# Tuning a minibinder against a cupin protein

The target is a cupin domain-containing protein from Gammaproteobacteria.

Target sequence: MESLLITGCCALALSTSAMAAGPLAITGTDKNIQWAPCPPFFEQTCRLGVLHGNPAEPNADVFFRLDGGEAFPTHTHSSAERMVLVQGKLRVEYEGHDAVTLEPGTYAYGPAEMPHKGQCLSEERCILFIAFEAPVDAFAVD

Starting design, a 77-residue minibinder: NEEKYLTAEDIKKIMEYAAKTLTPEQQSKLWVLYLVKKNNPDFKLPRNPDDPPPESEPAYEHYEPPPDFIEEYDRLQ

The two are predicted to dock like this:
Amino acid sequence: MESLLITGCCALALSTSAMAAGPLAITGTDKNIQWAPCPPFFEQTCRLGVLHGNPAEPNADVFFRLDGGEAFPTHTHSSAERMVLVQGKLRVEYEGHDAVTLEPGTYAYGPAEMPHKGQCLSEERCILFIAFEAPVDAFAVD
Amino acid sequence: NEEKYLTAEDIKKIMEYAAKTLTPEQQSKLWVLYLVKKNNPDFKLPRNPDDPPPESEPAYEHYEPPPDFIEEYDRLQ
Repeated sequence: MESLLITGCCALALSTSAMAAGPLAITGTDKNIQWAPCPPFFEQTCRLGVLHGNPAEPNADVFFRLDGGEAFPTHTHSSAERMVLVQGKLRVEYEGHDAVTLEPGTYAYGPAEMPHKGQCLSEERCILFIAFEAPVDAFAVD
Repeated sequence: NEEKYLTAEDIKKIMEYAAKTLTPEQQSKLWVLYLVKKNNPDFKLPRNPDDPPPESEPAYEHYEPPPDFIEEYDRLQ
């Protein structure tokens, strides 16, 4: 006996409400980045743009942006940070360690809880890719 | 509905206005909520802390704003 085929019901609602995350390619000048201010204890020109993931969950990816010549104050994160400098020339100084200068293509690792500060040394703005291992946070160091 | 939930601008104003009365932990959590809201406009944070969060993202289950800072923000308008 032949199975009855569903005929003429092309209007069956196929739910598209759940979309799987697809591949991404995003540059530092991408106009779709939703730039937000850094925490209030940072300079007013500092920006953070979420690239992928939920910053309240583990494994969010972001761009950190700082205008040329600007510094960021000493702070900590609960999360470790895996970083690559995308643009500019960025000095980063971790407590107890010599300052390092990142150039585009330089990988850096910031341990969880380790206080750090820095400065964009280039005239052009600095853009740093950051992958957070744990949820995003930031705490000023007094 | 819009009046029931904080906007991204509301969250930003709360961070700026109440900065000296918030603990560092509260400041960081509000900042992260701002990032979440900025990148997901459908994310909803109840203005009244006694209201239940909407059924949606698991992130709602991990944070509720301190009850007093929304009241303080509304009082100082």

The site is mostly loop, spanning target Q34 to F41, N54 to E57 and V136 to F139, with target L48 and V50 contributed by strands. The binder meets it mainly through its second helix. All structures and binding effects described here, however plausible, are computed rather than measured.

Each step alters the incumbent, the best design so far, and is compared with it. Target residues are always labelled as such; all others belong to the binder.

## Step 1: P24L+S28H

What happens with leucine and histidine early in helix 2?

Prediction: Binding is greatly diminished. In the incumbent, P24 grazes target F139, while S28 rests against that ring and hydrogen-bonds to the backbone of target A138. The variant has no reliable pose. Histidine may be too bulky to replace serine here, though either change could be responsible.

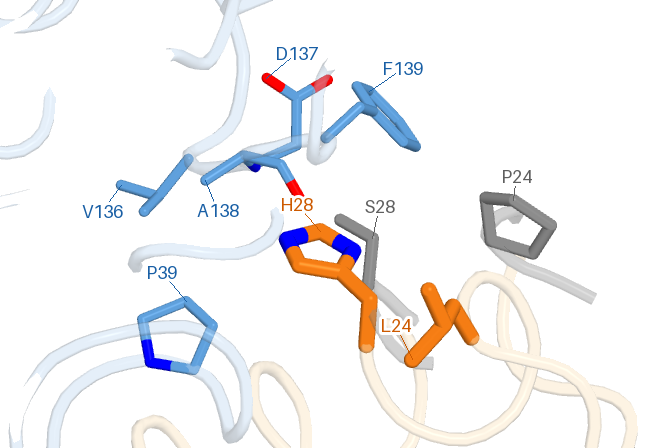
S28H and P24L near target A138 and F139, with old side chains gray, new ones orange and target residues blue. Each close-up shows one of several predicted models, with close polar atoms joined by dashes; the description keeps to bonds found in a majority of the models.

## Step 2: M15I+K37A

How does the design respond to a branched residue at 15 and a short one at 37?

Prediction: Binding is essentially unchanged, so the starting design stays. In helix 1, I15 sits against target P40, which M15 only brushes, and elsewhere K38 gains contact with target A36. Position 37 makes no lasting contact in either form. Extra contacts need not bring an advantage.

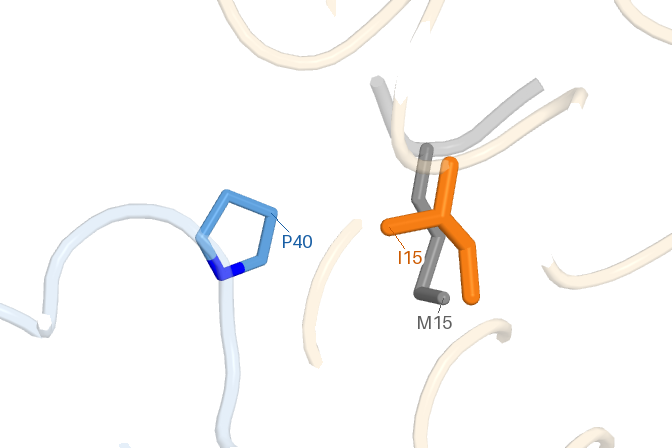
M15I beside target P40.

## Step 3: N39M+A59K

What follows from methionine in helix 2 and lysine in a binder loop?

Prediction: The pair sharply diminishes binding. N39 lies against target V50, and A59 skims target A56 and E57. Although lysine might seem suited to that nearby glutamate, the variant cannot be placed with confidence, and the cause remains unclear.

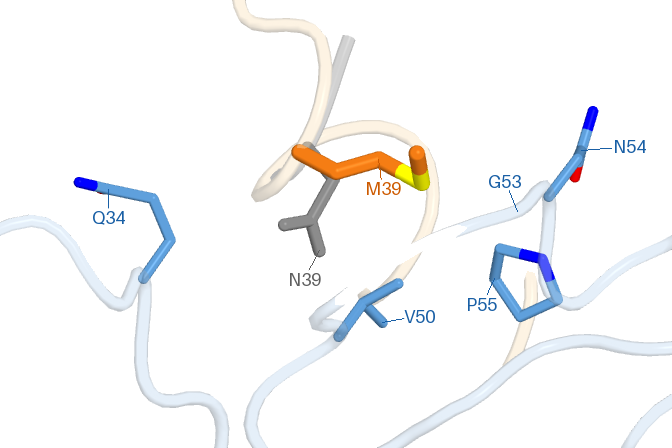
N39M with target V50, N54 and P55.

## Step 4: V32L+L35K

What do a larger residue at 32 and a charge at 35 do?

Prediction: They diminish binding greatly. V32 touches target P55, A56 and V136, and L35 touches target L48 and P55. No dependable pose remains. Burying lysine on this nonpolar patch is probably costly, and leucine may crowd position 32.

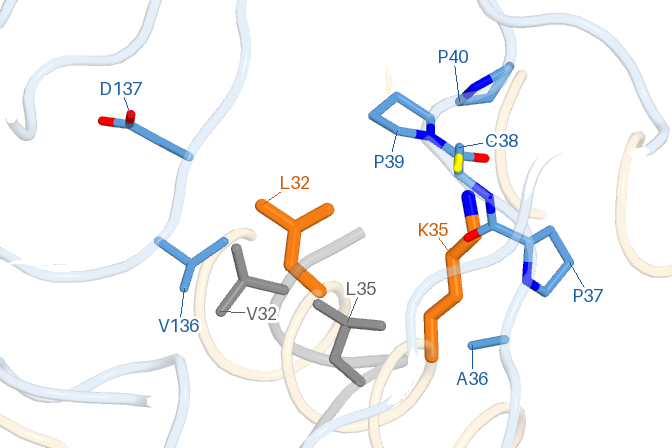
V32L and L35K, with the variant laid onto the earlier design's pose, near target A36 to P40 and V136.

## Step 5: L35F+N39H

How do rings fare at positions 35 and 39?

Prediction: Binding is diminished. L35 and N39 together cover target L48, V50 and P55, whereas the variant's placement is uncertain. Phenylalanine keeps position 35 hydrophobic, so shape may matter too, but histidine could equally account for the loss.

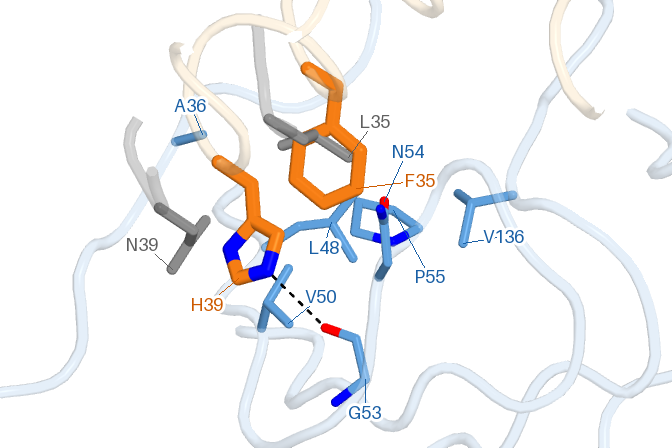
L35F and N39H near target L48, V50 and P55.

## Step 6: M15L+K38L

What does leucine do at both 15 and 38?

Prediction: The pair boosts binding, and this design becomes the incumbent. L15 grazes target P40 as methionine does. L38 keeps lysine's contact with target Q34 and adds target A36, while V32 loses touch with target P55 and V136. Leucine plausibly suits the target alanine's methyl group, though neither change is tested alone.

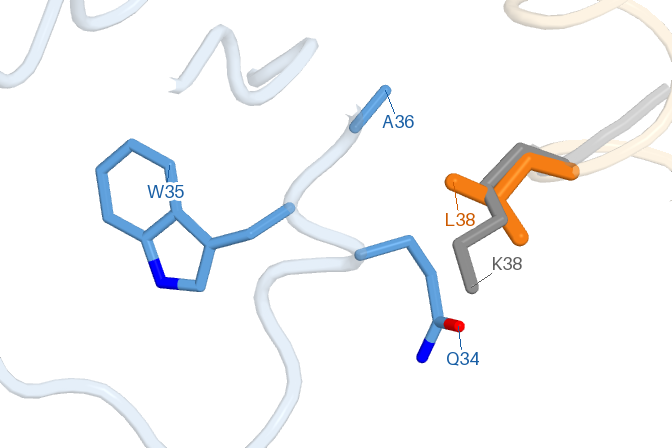
K38L beside target Q34, W35 and A36.

## Step 7: L15R+E25Q

What comes of adding a positive charge and removing a negative one?

Prediction: Binding is strongly diminished. L15 and E25 only brush target P40 and F139, respectively, yet the variant finds no convincing pose. Such light contacts hardly explain the loss; arginine might disturb the binder's own helix packing.

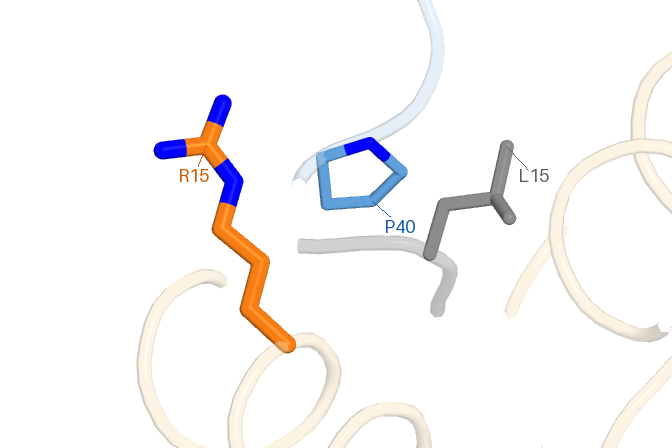
L15R near target P40, with the variant laid onto the earlier design's pose.

## Step 8: W31F+V36T

How does a smaller aromatic at 31 fare alongside threonine at 36?

Prediction: Together they greatly diminish binding. W31 hydrogen-bonds to the backbone of target P37 and contacts target C38, P39, L48, V136 and D137; V36 touches target P55. The variant's pose is unresolved. Phenylalanine lacks tryptophan's ring NH and some of its surface, a likely cost, while threonine brings polarity to a nonpolar contact.

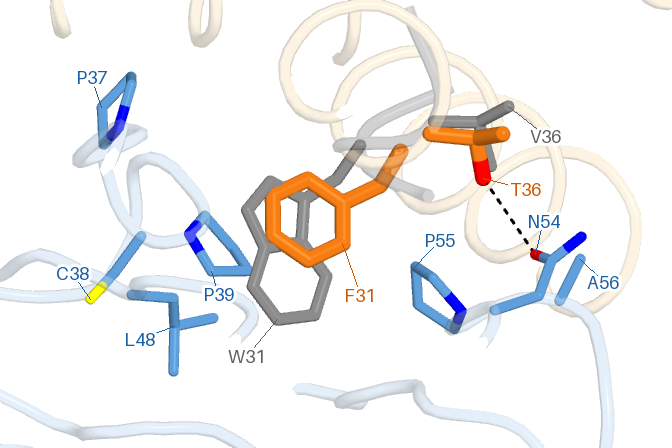
W31F and V36T near target P37, L48 and P55.

## Step 9: S28M+N39Q

What is the effect of longer side chains at 28 and 39?

Prediction: They diminish binding. M28 lies against target P39, D137 and A138 but gives up serine's hydrogen bond and its contact with target F139. Q39 still meets target V50. Elsewhere, A19 loses target P40 and W31 loses target D137. The new packing apparently fails to repay these losses.

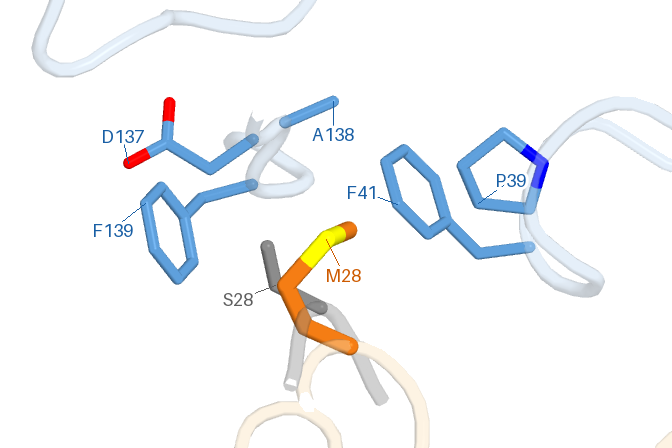
S28M among target P39, D137, A138 and F139.

## Step 10: W31I+V32L+Y34M

What if aliphatic side chains fill the middle of helix 2?

Prediction: Binding is heavily diminished. The incumbent has W31 hydrogen-bonded to target P37, V32 on target A56, and Y34 on target A36 and P37. No trustworthy pose emerges for the variant. Aromatic rings often pair well with prolines, so their removal is a plausible cause.

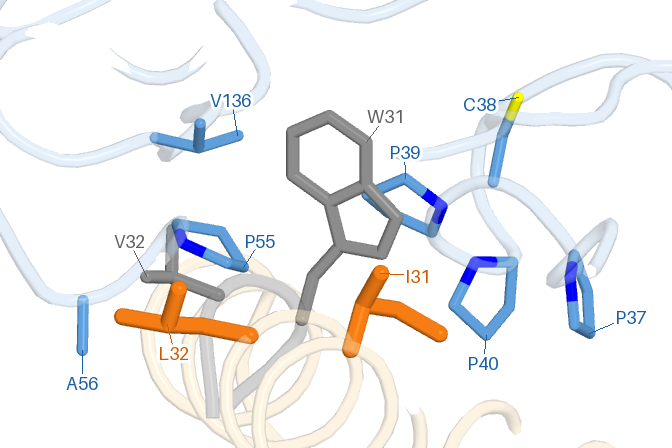
W31I and V32L near target P37, P39, A56 and V136.

## Step 11: L15Y+S28H

How do tyrosine at 15 and histidine at 28 fare together?

Prediction: This pair also diminishes binding greatly. L15's light touch on target P40 and S28's bond to target A138 give way to an uncertain placement. S28H now features in large losses with different partners, which casts suspicion on it without isolating it.

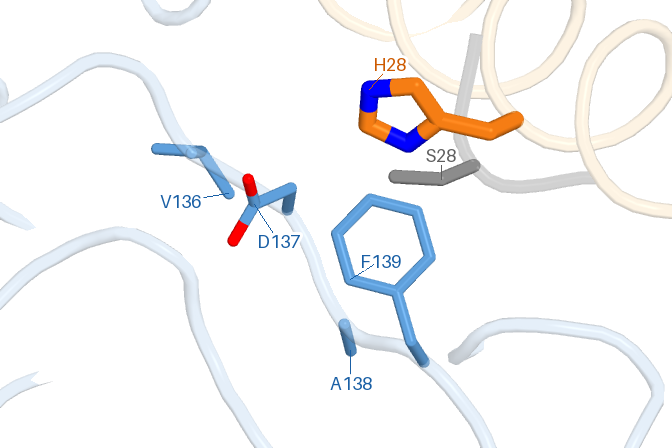
S28H beside target V136 to F139.

## Step 12: L15D+L35A

What happens when two leucines become aspartate and alanine?

Prediction: Binding is much diminished, with no credible pose. Alanine is probably too short to bridge target L48 and P55 as L35 does. Aspartate, a poor helix former, also puts a charge near nonpolar target P40.

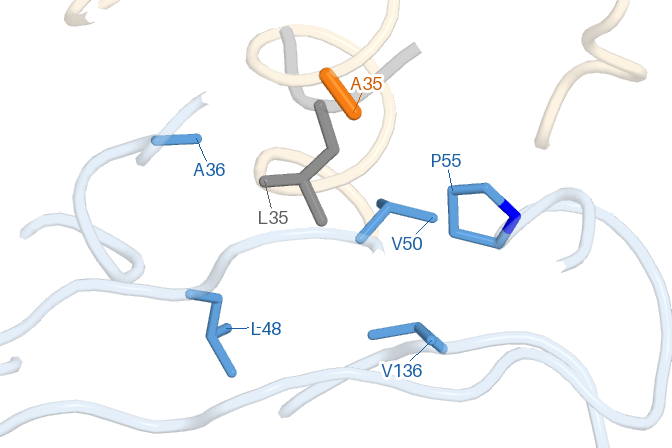
L35A with target L48, V50 and P55.

## Step 13: L15I+P24Y+S28E

What results from isoleucine at 15 with larger residues at 24 and 28?

Prediction: The trio sharply diminishes binding. L15 skims target P40, and P24 skims target A138 and F139, where S28 is anchored. The variant cannot be positioned reliably. Isoleucine is tolerated in step 2, so tyrosine or glutamate seems the likelier cause.

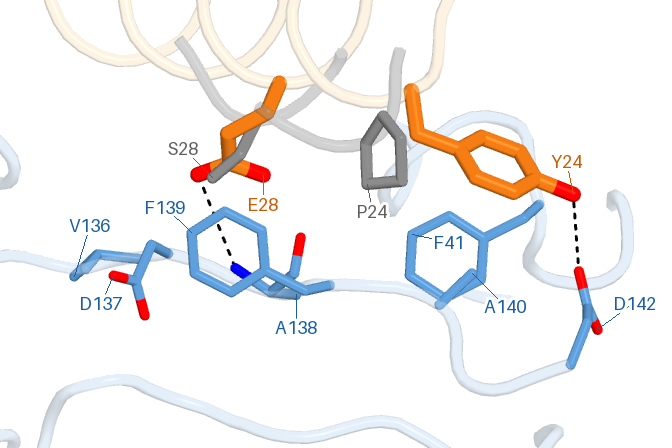
S28E and P24Y near target D137, A138 and F139.

## Step 14: Y34M+P58N

What follows when residues 34 and 58 give up their rings?

Prediction: Binding is greatly diminished. Y34 rests on target A36 and P37, and loop residue P58 on target E57; neither replacement holds a stable contact. The binder shifts, and V32 regains target P55 and V136, apparently too little to compensate.

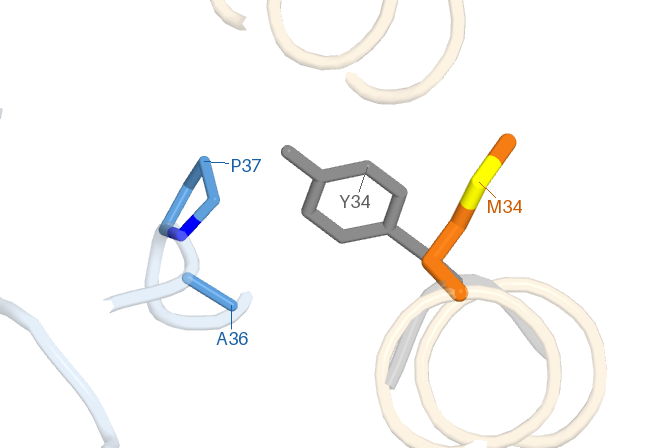
Y34M beside target A36 and P37.

## Step 15: L22M+V32T

What do methionine in a loop and a hydroxyl at 32 do?

Prediction: They boost binding and are carried forward. V32 touches only target A56, whereas T32 also reaches target P55 and hydrogen-bonds to the backbone of target V136. Threonine offers a polar group within valine's shape. It is the likelier contributor, since residue 22 has no persistent target contact before or after.

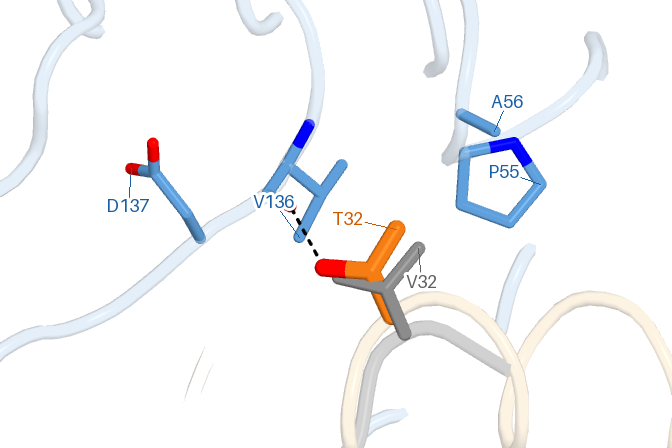
V32T among target P55, A56 and V136.

## Step 16: P66L+P67L+E72A

What happens when helix 3 loses two prolines and a glutamate?

Prediction: Binding is boosted, giving a new incumbent. None of these positions steadily touches the target in either design, but V36 and H62 gain target A56, and L38 recovers target Q34, a contact lost in step 15. Removing prolines may regularize the helix and indirectly improve the fit.

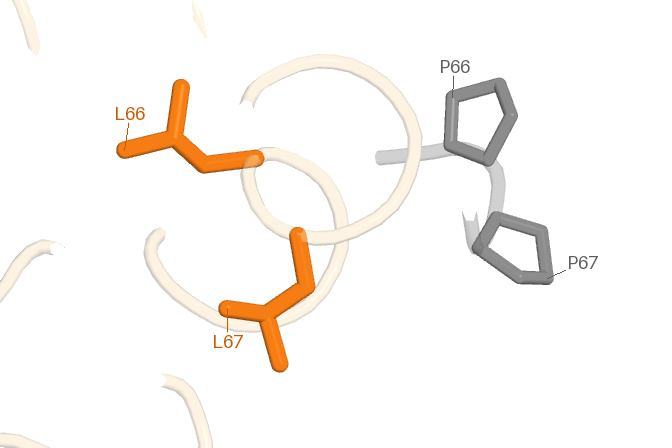
P66L and P67L, with the old binder laid onto the new pose and no target residue close enough to draw.

## Step 17: E16Q+E64L

How does replacing glutamates in helices 1 and 3 affect the design?

Prediction: It boosts binding, and both changes are kept. Neither position has a lasting target contact before or after, so contacts do not explain the gain. Less negative charge might ease the approach to an acidic target.

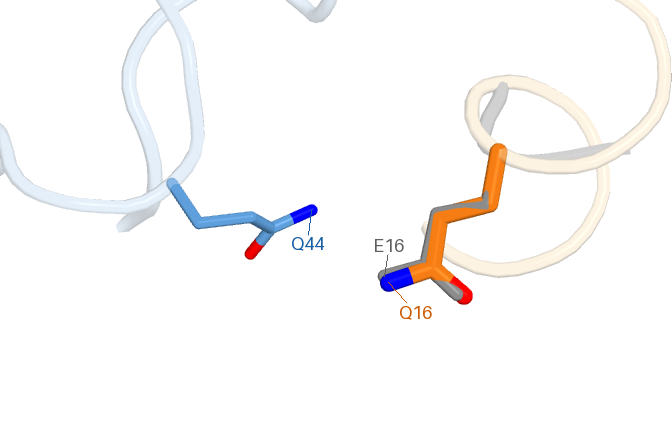
E16Q with target Q44.

## Step 18: K12L+P53I

What do hydrophobic replacements at 12 and 53 bring?

Prediction: Binding stays about level, and the incumbent remains. In helix 1, L12 meets target P37 just as K12 does, suggesting that either hydrocarbon chain serves. Loop position 53 forms no stable contact either way.

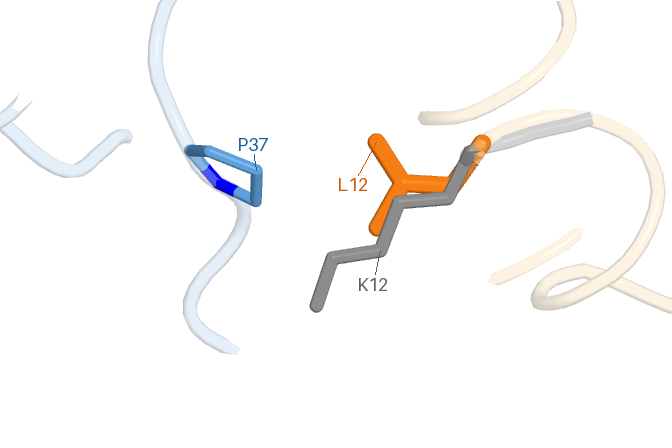
K12L beside target P37.

## The resulting design

The best design comes from step 17 and carries M15L+E16Q+L22M+V32T+K38L+E64L+P66L+P67L+E72A. Together these changes are predicted to boost binding greatly over the start, with a confidently modelled interface.

Final sequence: NEEKYLTAEDIKKILQYAAKTMTPEQQSKLWTLYLVKLNNPDFKLPRNPDDPPPESEPAYEHYLPLLDFIEAYDRLQ

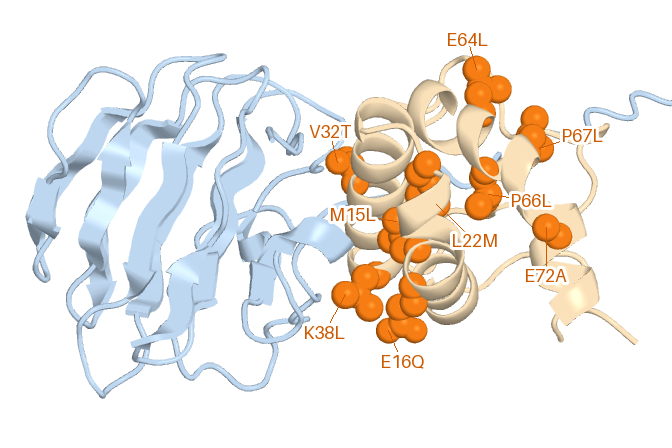
The whole final complex, with the target pale blue, the binder pale orange and side chains that differ from the start as orange spheres.

## What this target wants from a binder

The predictions favor a helix that hydrogen-bonds to the target's loop backbone while covering nearby nonpolar surface. Small S28 bonds to target A138, T32 to target V136, and the broad ring of W31 to target P37. Q27 adds a bond to the backbone of target F41, though no step varies it.

Around these, the favored side chains are aromatic Y34 on target A36 and P37, medium-sized hydrophobic L35 on target L48 and P55, V36 on target P55 and A56, L38 on target Q34 and A36, and N39 on target V50. An aliphatic residue at 15 suits target P40. Away from the interface, designs with fewer helix 3 prolines and fewer glutamates are favored.

The predictions argue against bulk at 28, leucine at 32, replacing W31, Y34, L35 or N39, and a charge or ring at 15. Because every change comes with at least one other, each of these preferences remains an inference.